# Mutating a nanobody against a bacterial NIPSNAP domain-containing protein

The target is a bacterial NIPSNAP domain-containing protein: MIYLHVTVKVQRGKMKEWTKIFEEKLLPAMNKHGQRLIGAWKTSVGPYDEVIDLYAFEDFTEFQKIREKLFNDPQIQEWLPKIYEITGPEESKILTPLGYGELTS

The starting nanobody, numbered sequentially along its chain, is: QVQLQESGGGSVQAGGSLRLSCVASGSISSIYFTDWYRQAPGKQRELVAGITSDGEIYYGDFVKGRFTISRDNAKNTVYLQMDSLKPEDTAVYYCAAETNLRLLWSDYYWGHGTQVTVSS

Predicted starting complex, target first:
């Protein structure tokens, strides 16, 4: 497993519009191609207007295959200009597990 | 602002070997992934191998241990050693660099490609 960790700044007053577009347009396209959402959070204490997402992939081979399909998805392409209009800086990184921090029962 | 130049392609008999090189220049410190892709006429481009900025290596499914990717940081060069070549490996091989990793895409830079031809 590897993970894509994304931090997105949402322009002031645009959070509801962002979540609606994400849930209705972006997430279905990501699910269709296998970019699996693990969790999505709004920062409540710390930097304002910030969303953090975590996505899982089997490995780097799957990551590259899924990303190619996602980049070429017409729904993603249709909504990208609006996404750029309502967001600011984005920071993304790939994380690999350290081998600890799993839940145990 | 990344430029890539492939070399090392050519013709070889089945079972033979070739080593491809990809030399990167420009804003090379911004590269997150360097990948090899291949495309045969009338086929879709497919991932051959890749290496991350911190040295994680991955391969396309068809490789099955026949190809090895490596990097020489001093020369800003990524290599693809191709052994046990088959006629099915005949394609143009492209080097690609990815920068600006984002939620939905990355910026890709591509070389011009180098032809590999494997005769039976």
């Amino acid at each position: 497993m590897i993970y894509l960790h994304v931090t997105v700044k949402v322009q002031r007053g645009k959070m509801k519009e962002w979540t609606k577009i994400f849930e209705e347009k972006l997430l279905p396209a990501m699910n269709k191609h296998g970019q699996r959402l693990i969790g999505a959070w709004k920062t409540s204490v710390g930097p304002y207007d910030e969303v953090i997402d975590l996505y899982a992939f089997e490995d780097f081979t799957e990551f590259q295959k899924i990303r190619e399909k996602l980049f070429n998805d017409p729904q993603i392409q249709e909504w990208l200009p609006k996404i750029y209009e309502i967001t600011g800086p984005e920071e993304s990184k790939i994380l690999t597990p350290l081998g600890y921090g799993e839940l145990t029962s | 602002q990344v430029q890539l130049q492939e070399s090392g392609g050519g013709s070889v008999q089945a079972g033979g070997s070739l080593r491809l090189s990809c030399v990167a220049s420009g804003s090379i410190s911004s590269i997150y992934f360097t990948d090899w892709y291949r495309q045969a006429p009338g086929k879709q481009r497919e991932l051959v191998a890749g290496i991350t900025s911190d040295g994680e290596i991955y391969y396309g499914d068809f490789v099955k241990g026949r190809f090895t990717i490596s990097r020489d940081n001093a020369k800003n060069t990524v290599y693809l050693q191709m052994d046990s070549l088959k006629p099915e490996d005949t394609a143009v091989y492209y080097c690609a660099a990815e920068t600006n990793l984002r939620l939905l895409w990355s910026d890709y830079y591509w070389g011009h490609g180098t032809q590999v031809t494997v005769s039976s």

Every structure and binding effect here is a computational prediction, and none has been measured.

## T52M + L101D + S106D

What do two aspartates in CDR3 and a methionine in CDR2 do? The mutant is predicted to bind far more weakly than the starting design. Originally, binder T52 rests on target F60, and binder L101 on target L4, S92, K93 and I94. The mutant has no reliable pose, but burying a charge in place of that leucine is plausibly costly.

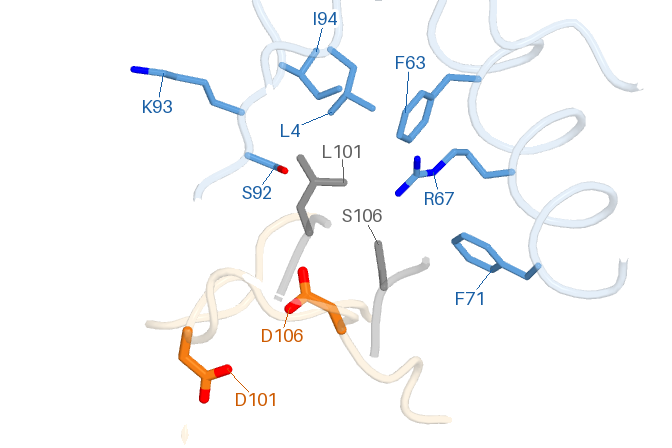
L101D and S106D overlaid on the earlier pose, with old side chains gray, new ones orange, and target residues including L4, F71 and I94 blue. Only one of the repeated predictions is pictured each time, with dashes for its possible hydrogen bonds; the description keeps to bonds found in a majority of the models.

## Y32D + S106G

Does an aspartate in CDR1 matter, paired with a glycine in CDR3? The calculation rates this mutant about level with the starting design, which stays. Binder residue 32 has no steady contact either way, and residue 106 only grazes the target, which may explain the tolerance.

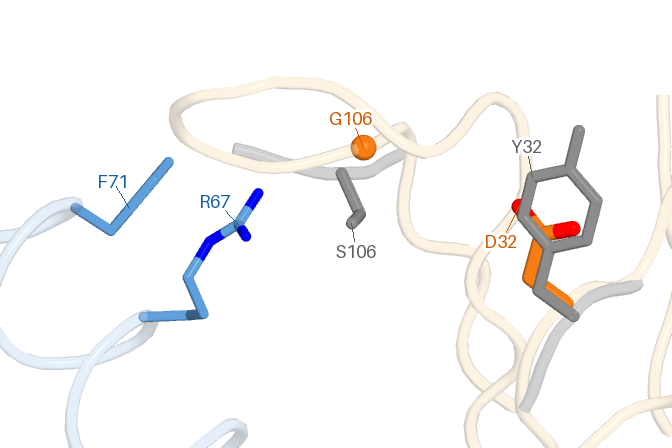
S106G and Y32D, shown with target R67 and F71.

## F33R + R102K + L104I

How does a CDR1 arginine fare alongside two conservative CDR3 swaps? It is far inferior by the score. Binder F33 gives up its packing against target F60 and F63, and the arginine hydrogen-bonds to target Q64 instead. K102 keeps the old contacts, but I104 leaves target L26 and M30 for L70 and L80. Either disturbed hydrophobic patch could be responsible.

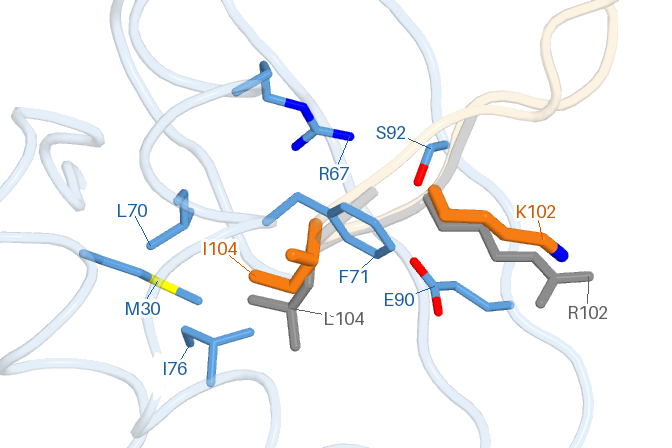
L104I and R102K among target M30, R67, L70, I76 and E90.

## Y32L + D54G + W105F

What if one side chain shrinks in each CDR? The calculation favors this mutant, and it becomes the best design so far. Binder F105 keeps the tryptophan's backbone hydrogen bond to target R67 and its packing against Y84, though here it loses F71 and L80. Binder positions 32 and 54 make no steady contact before or after, so the contacts do not explain the gain.

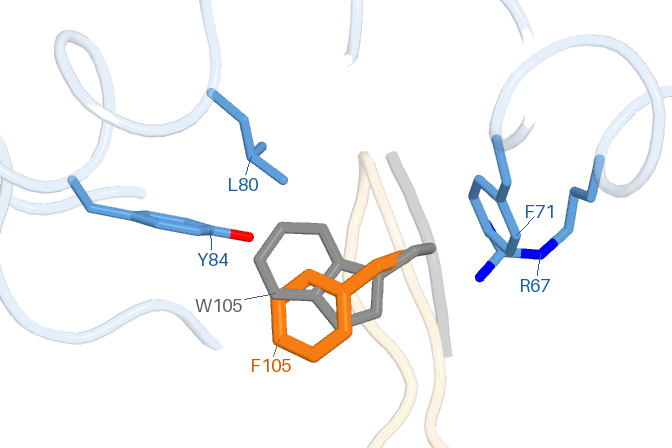
W105F beside target R67, F71, L80 and Y84.

## Y59R + L103K + F105M

Do two positive charges and a methionine help? The mutant is predicted to bind more weakly than the best design so far. Binder R59 keeps the backbone hydrogen bond to target T61, and K103 gains a salt bridge with target D53, but M105 loses the backbone bond to target R67. The new ion pair may not repay that loss and the cost of stripping water from lysine.

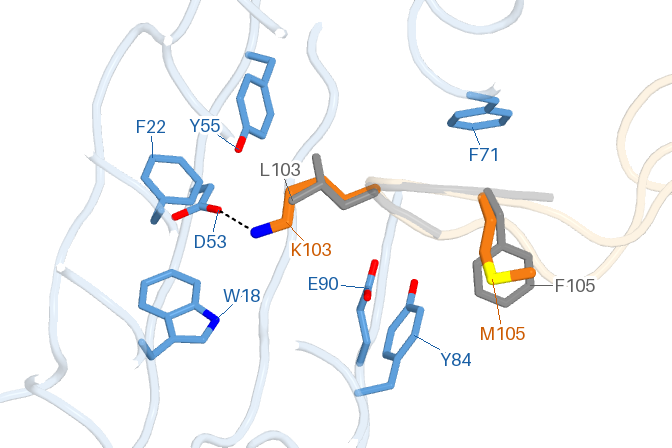
L103K and F105M with target D53, Y55, F71 and Y84.

## F33H + L101N + S106Y

What comes of two more polar side chains and an added CDR3 tyrosine? The calculation strongly disfavors them, and cannot place the mutant reliably. Binder F33 had covered target F60 and F63, and L101 had reached target L4 and I94. Histidine and asparagine probably match these greasy surfaces poorly.

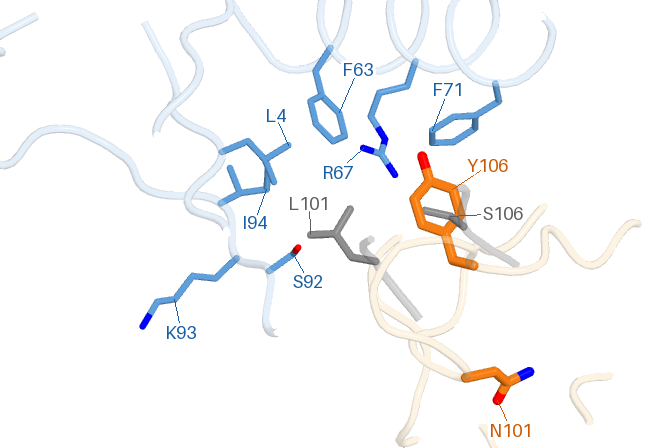
L101N and S106Y overlaid on the earlier pose, near target L4, F71 and I94.

## E56D + E98Q + L103E

What happens when acidic groups are rearranged across CDR2 and CDR3? This mutant is superior by the score, and all three mutations carry forward. Binder D56 still rests on target F60. Q98 keeps the hydrogen bond to target Q64 but gives up a salt bridge with R67.

Like the leucine, binder E103 lies against target V6 and Y55, and it adds a hydrogen bond to Y55 and backbone bonds to Q35 and R67. These may outweigh its closeness to the negatively charged target D53 and E90, although no single mutation can take the credit.

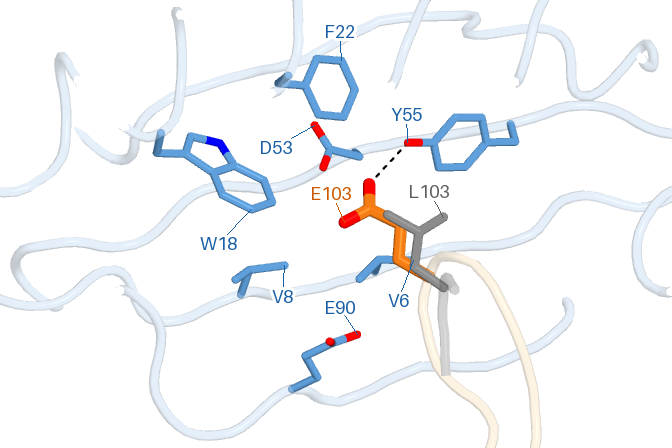
L103E surrounded by target V6, D53, Y55 and E90.

## F33T + Y58S

Can small hydroxyl side chains replace aromatic rings in CDR1 and CDR2? Predicted binding is far weaker, with no dependable pose. Binder F33 and Y58 both lean on target F60, and Y58 also hydrogen-bonds to target Q64. Threonine and serine are probably too short to cover this helix face.

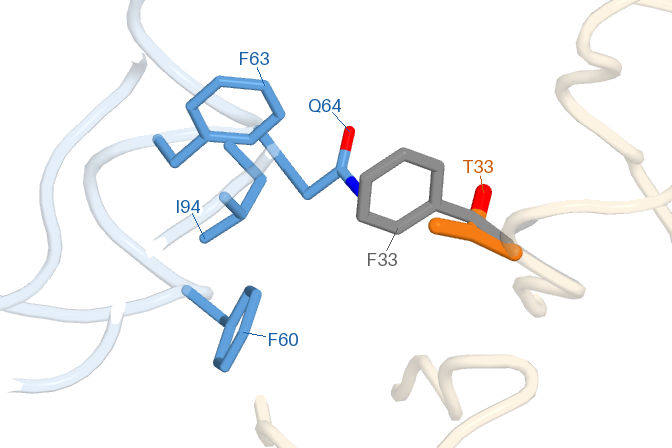
F33T overlaid on the earlier pose, with target F60, F63, Q64 and I94.

## L104H + F105Y

How do two polar rings in CDR3 perform? The pair is far inferior by the score. Binder H104 still meets target L26 and M30 but loses I76, while Y105 loses target Y84 and the backbone bond to R67. Placing histidine's nitrogens among nonpolar side chains is one likely penalty.

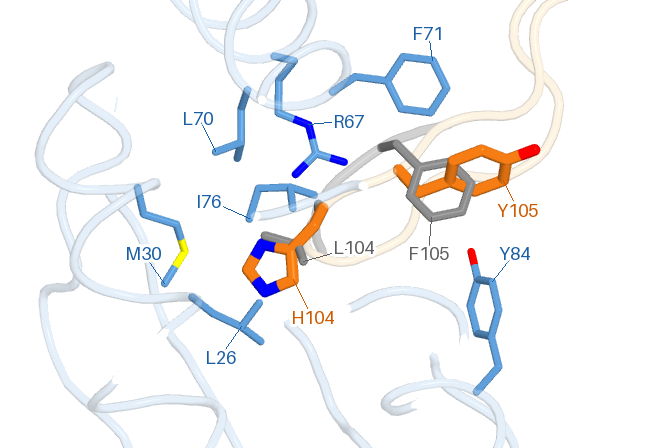
L104H and F105Y near target L26, M30, F71, I76 and Y84.

## E103S + L104S

What about two neighboring serines in CDR3? The calculation heavily disfavors them. Binder residue 103 loses its hydrogen bonds and its place by target V6 and Y55, and residue 104 leaves target L26, M30 and I76. Both serines end up near target F71, suggesting that the larger side chains anchor the loop.

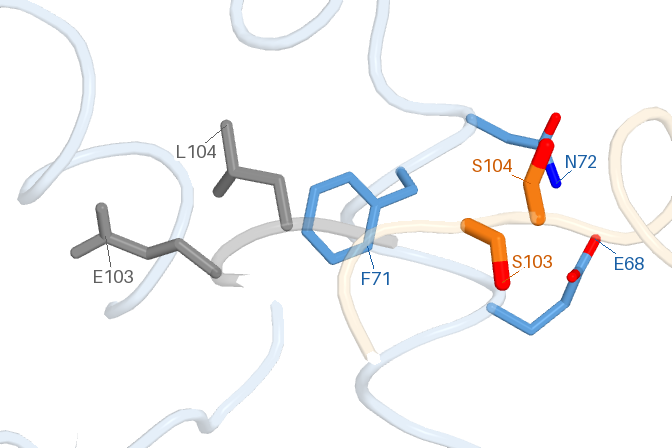
E103S and L104S, with the old binder overlaid on the new pose near target E68, F71 and N72.

## L101I + L104V

Are other branched hydrocarbons interchangeable with these CDR3 leucines? This mutant is predicted to bind more weakly. Binder I101 retains target S92 and I94 but loses L4 and K93, and the shorter V104 no longer reaches target L26. With the chemistry nearly unchanged, shape and reach seem to matter.

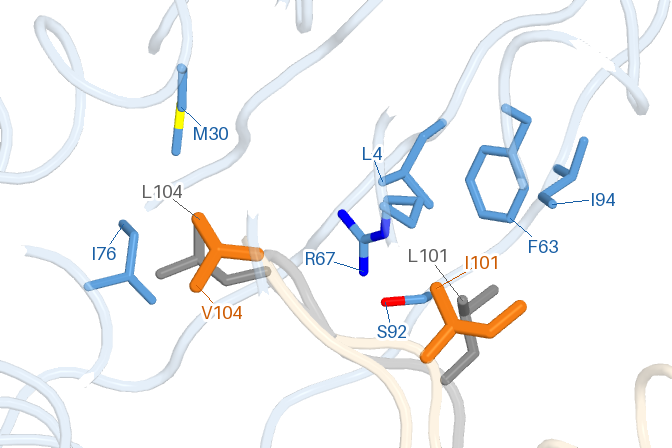
L101I and L104V with target L4, M30, I76, S92 and I94.

## D35A + L101R

What follows from removing a CDR1 acid and adding a CDR3 base? By the score, the result is far inferior, and its pose is uncertain. Binder D35 only brushes target Q64, whereas L101 fits against target L4 and I94, beside K93. A long, positive side chain in that spot is the likelier problem.

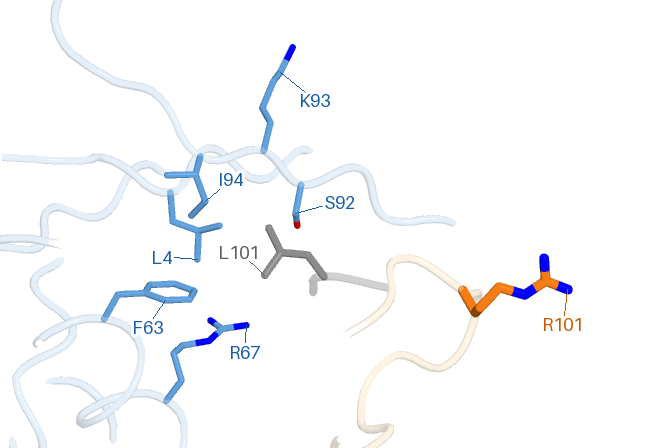
L101R overlaid on the earlier pose, near target L4, S92, K93 and I94.

## F33L + L101F + F105A

Does it pay to remove two phenylalanines and introduce one elsewhere? The mutant is predicted to bind much more weakly. Binder L33 loses target F60 and F63, F101 picks up target F63 but loses L4, and A105 falls short of target L80 and Y84. Hydrophobic character alone appears insufficient to preserve the fit.

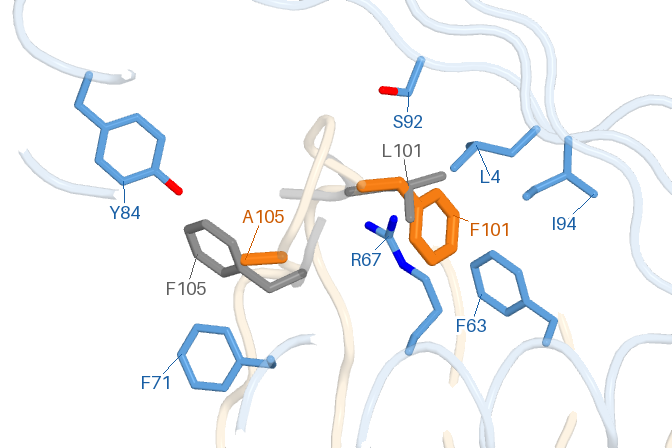
L101F and F105A among target L4, F63, F71, Y84 and I94.

## F33E + D56N + Y58N

How does a CDR1 glutamate do with two CDR2 asparagines? The combination is strongly disfavored by the calculation, which finds no trustworthy pose. All three old binder residues touch target F60. Trading two rings for a charge and an amide presumably removes much of that nonpolar contact.

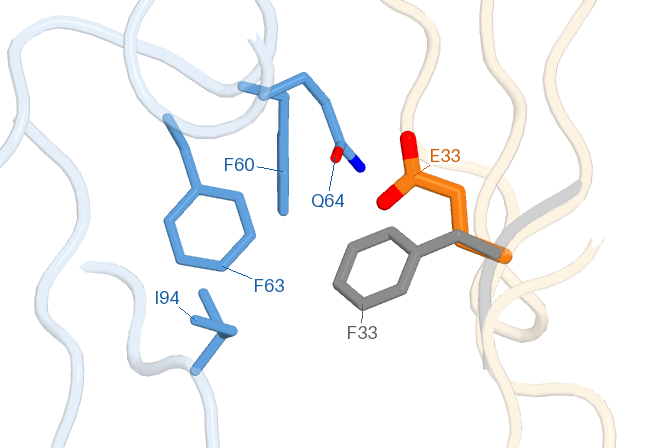
F33E overlaid on the earlier pose, beside target F60, F63 and Q64.

## T52S + F105E

What is the effect of a serine in CDR2 and another glutamate in CDR3? Binding is predicted to be far weaker, and the complex cannot be modelled with confidence. Binder T52, which touches target F60, loses only a methyl group. F105E seems more disruptive, since it would bring a charge among target F71, L80 and Y84.

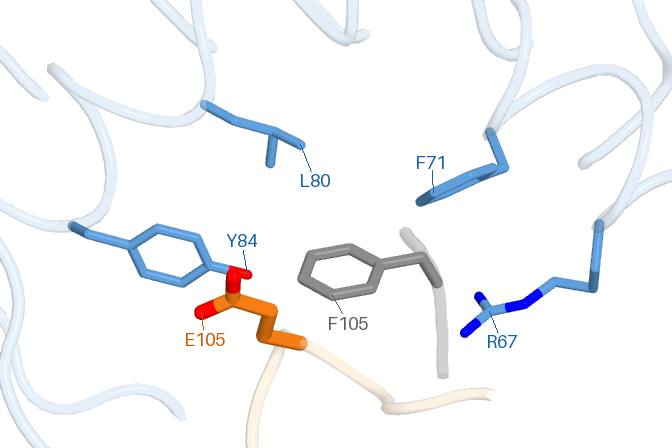
F105E overlaid on the earlier pose, with target R67, F71, L80 and Y84.

## F33T + R102K + E103Y

What if CDR1 loses a ring while CDR3 takes a lysine and a tyrosine? This mutant is far inferior by the score. Binder Y103 looks well accommodated, reaching target W18 and M30 and hydrogen-bonding to D53 and Y55, and K102 keeps the arginine's contacts. However, T33 loses target F60 and F63, and binder L104 slips off target L26, which may outweigh those gains.

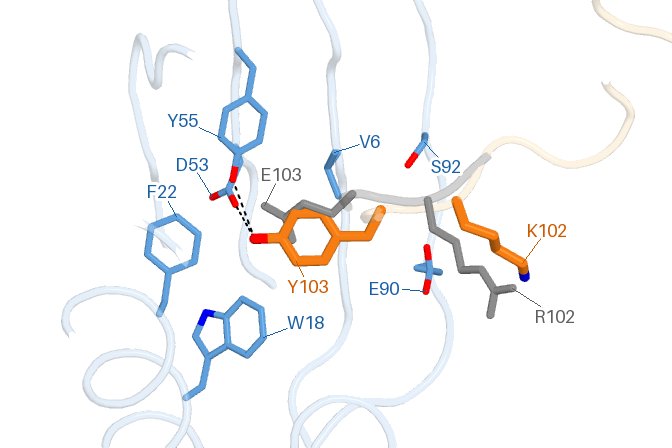
E103Y and R102K with target W18, D53, Y55 and E90.

## F33H + E103S

Can histidine in CDR1 and serine in CDR3 serve? The calculation disfavors them by a wide margin and yields no reliable pose. Histidine keeps a ring at binder position 33, but a more polar one. Serine is probably too short to reproduce glutamate's hydrogen bond to target Y55.

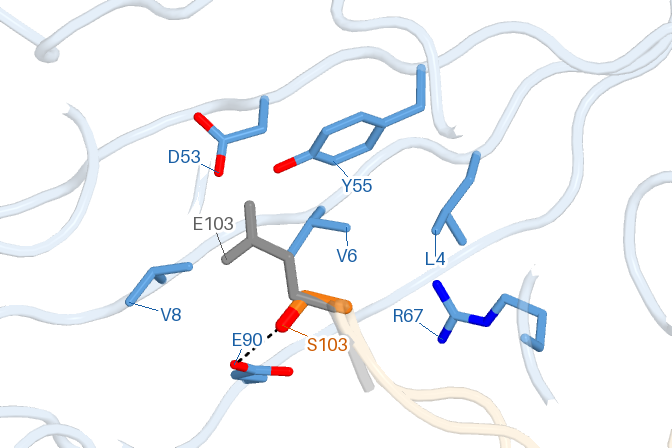
E103S shown with target V6, D53, Y55 and E90.

## D35N + Y58H + E103I

How does neutralizing two acids work out alongside a CDR2 histidine? The mutant is inferior by the score. Binder N35 remains marginal, and H58 keeps target F60 but loses Q64. I103 gains nonpolar contact with target W18 and M30 while giving up the hydrogen bond to Y55. The extra packing may not compensate for the lost polar contacts.

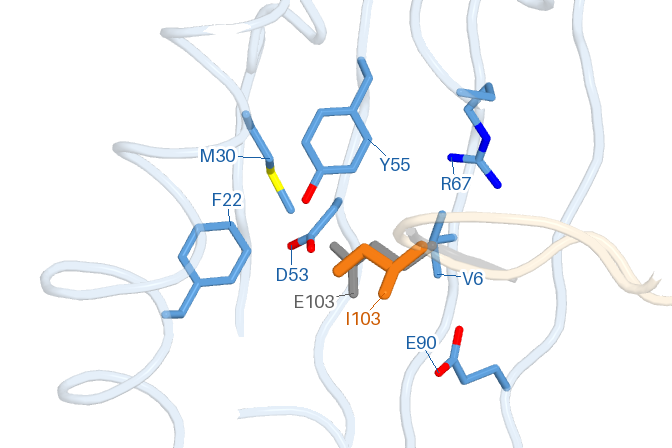
E103I among target V6, M30, D53 and Y55.

## L104F + F105S

What if the CDR3 phenylalanine moves back one position, leaving a serine behind? This mutant is predicted to bind more tightly, and both mutations are kept. Binder F104 holds the leucine's contacts with target L26, M30 and I76 and also reaches F22, apparently filling the pocket more fully.

Binder S105 gives up the old ring's packing and the backbone bond to target R67, but hydrogen-bonds to target Y84. Meanwhile, binder S106 and Y108 settle against target F71, which may make that ring dispensable.

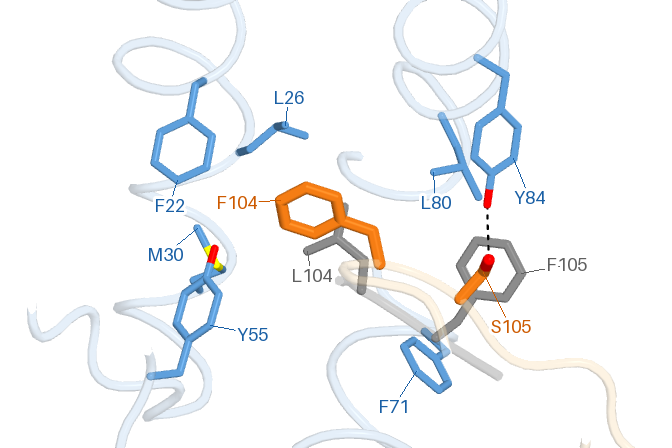
L104F and F105S with target F22, L26, M30, F71 and Y84.

## Y32L + D54G + E56D + E98Q + L103E + L104F + W105S

These accumulated mutations give the best design overall. It is predicted to bind far more tightly than the starting nanobody, and its interface is modelled with confidence.

Its sequence is: QVQLQESGGGSVQAGGSLRLSCVASGSISSILFTDWYRQAPGKQRELVAGITSGGDIYYGDFVKGRFTISRDNAKNTVYLQMDSLKPEDTAVYYCAAQTNLREFSSDYYWGHGTQVTVSS

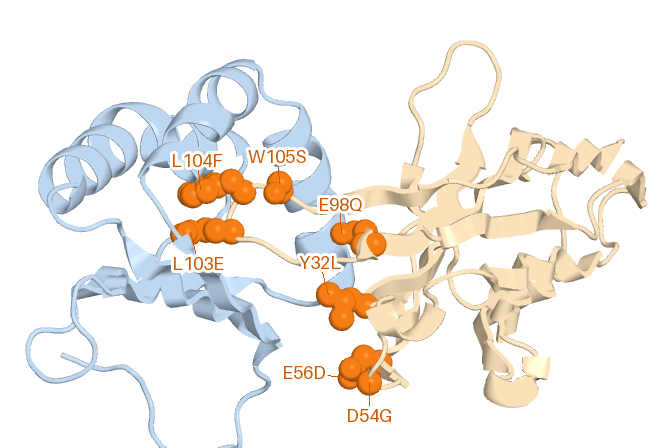
The whole final complex, with the target pale blue, the binder pale orange, and side chains that differ from the start as orange spheres.

## What this target wants from a binder

The predictions favor aromatic cover for the target helix bearing F60, F63 and Q64, supplied by binder F33 and Y58. Every mutant that replaces either is disfavored, though always in company with other mutations. Binder Y58 and Q98 also provide hydrogen bonds to target Q64.

In CDR3, the calculation prefers leucine at 101, against target L4 and I94, and a large nonpolar side chain at 104, with phenylalanine reaching target F22, L26, M30 and I76. Between them, the backbone of binder R102 and E103 bonds to target R67. The arginine pairs with target E90, and the glutamate hydrogen-bonds to target Y55 despite the nearby D53. Position 105 seems to depend on its neighbor, with phenylalanine favored beside binder L104 and serine beside F104.

The predictions argue against charged or polar residues at binder 33 and 101, and against smaller, beta-branched or polar ones at 104. They also suggest caution about any new salt bridge or hydrogen bond that comes at the expense of existing packing or backbone bonds.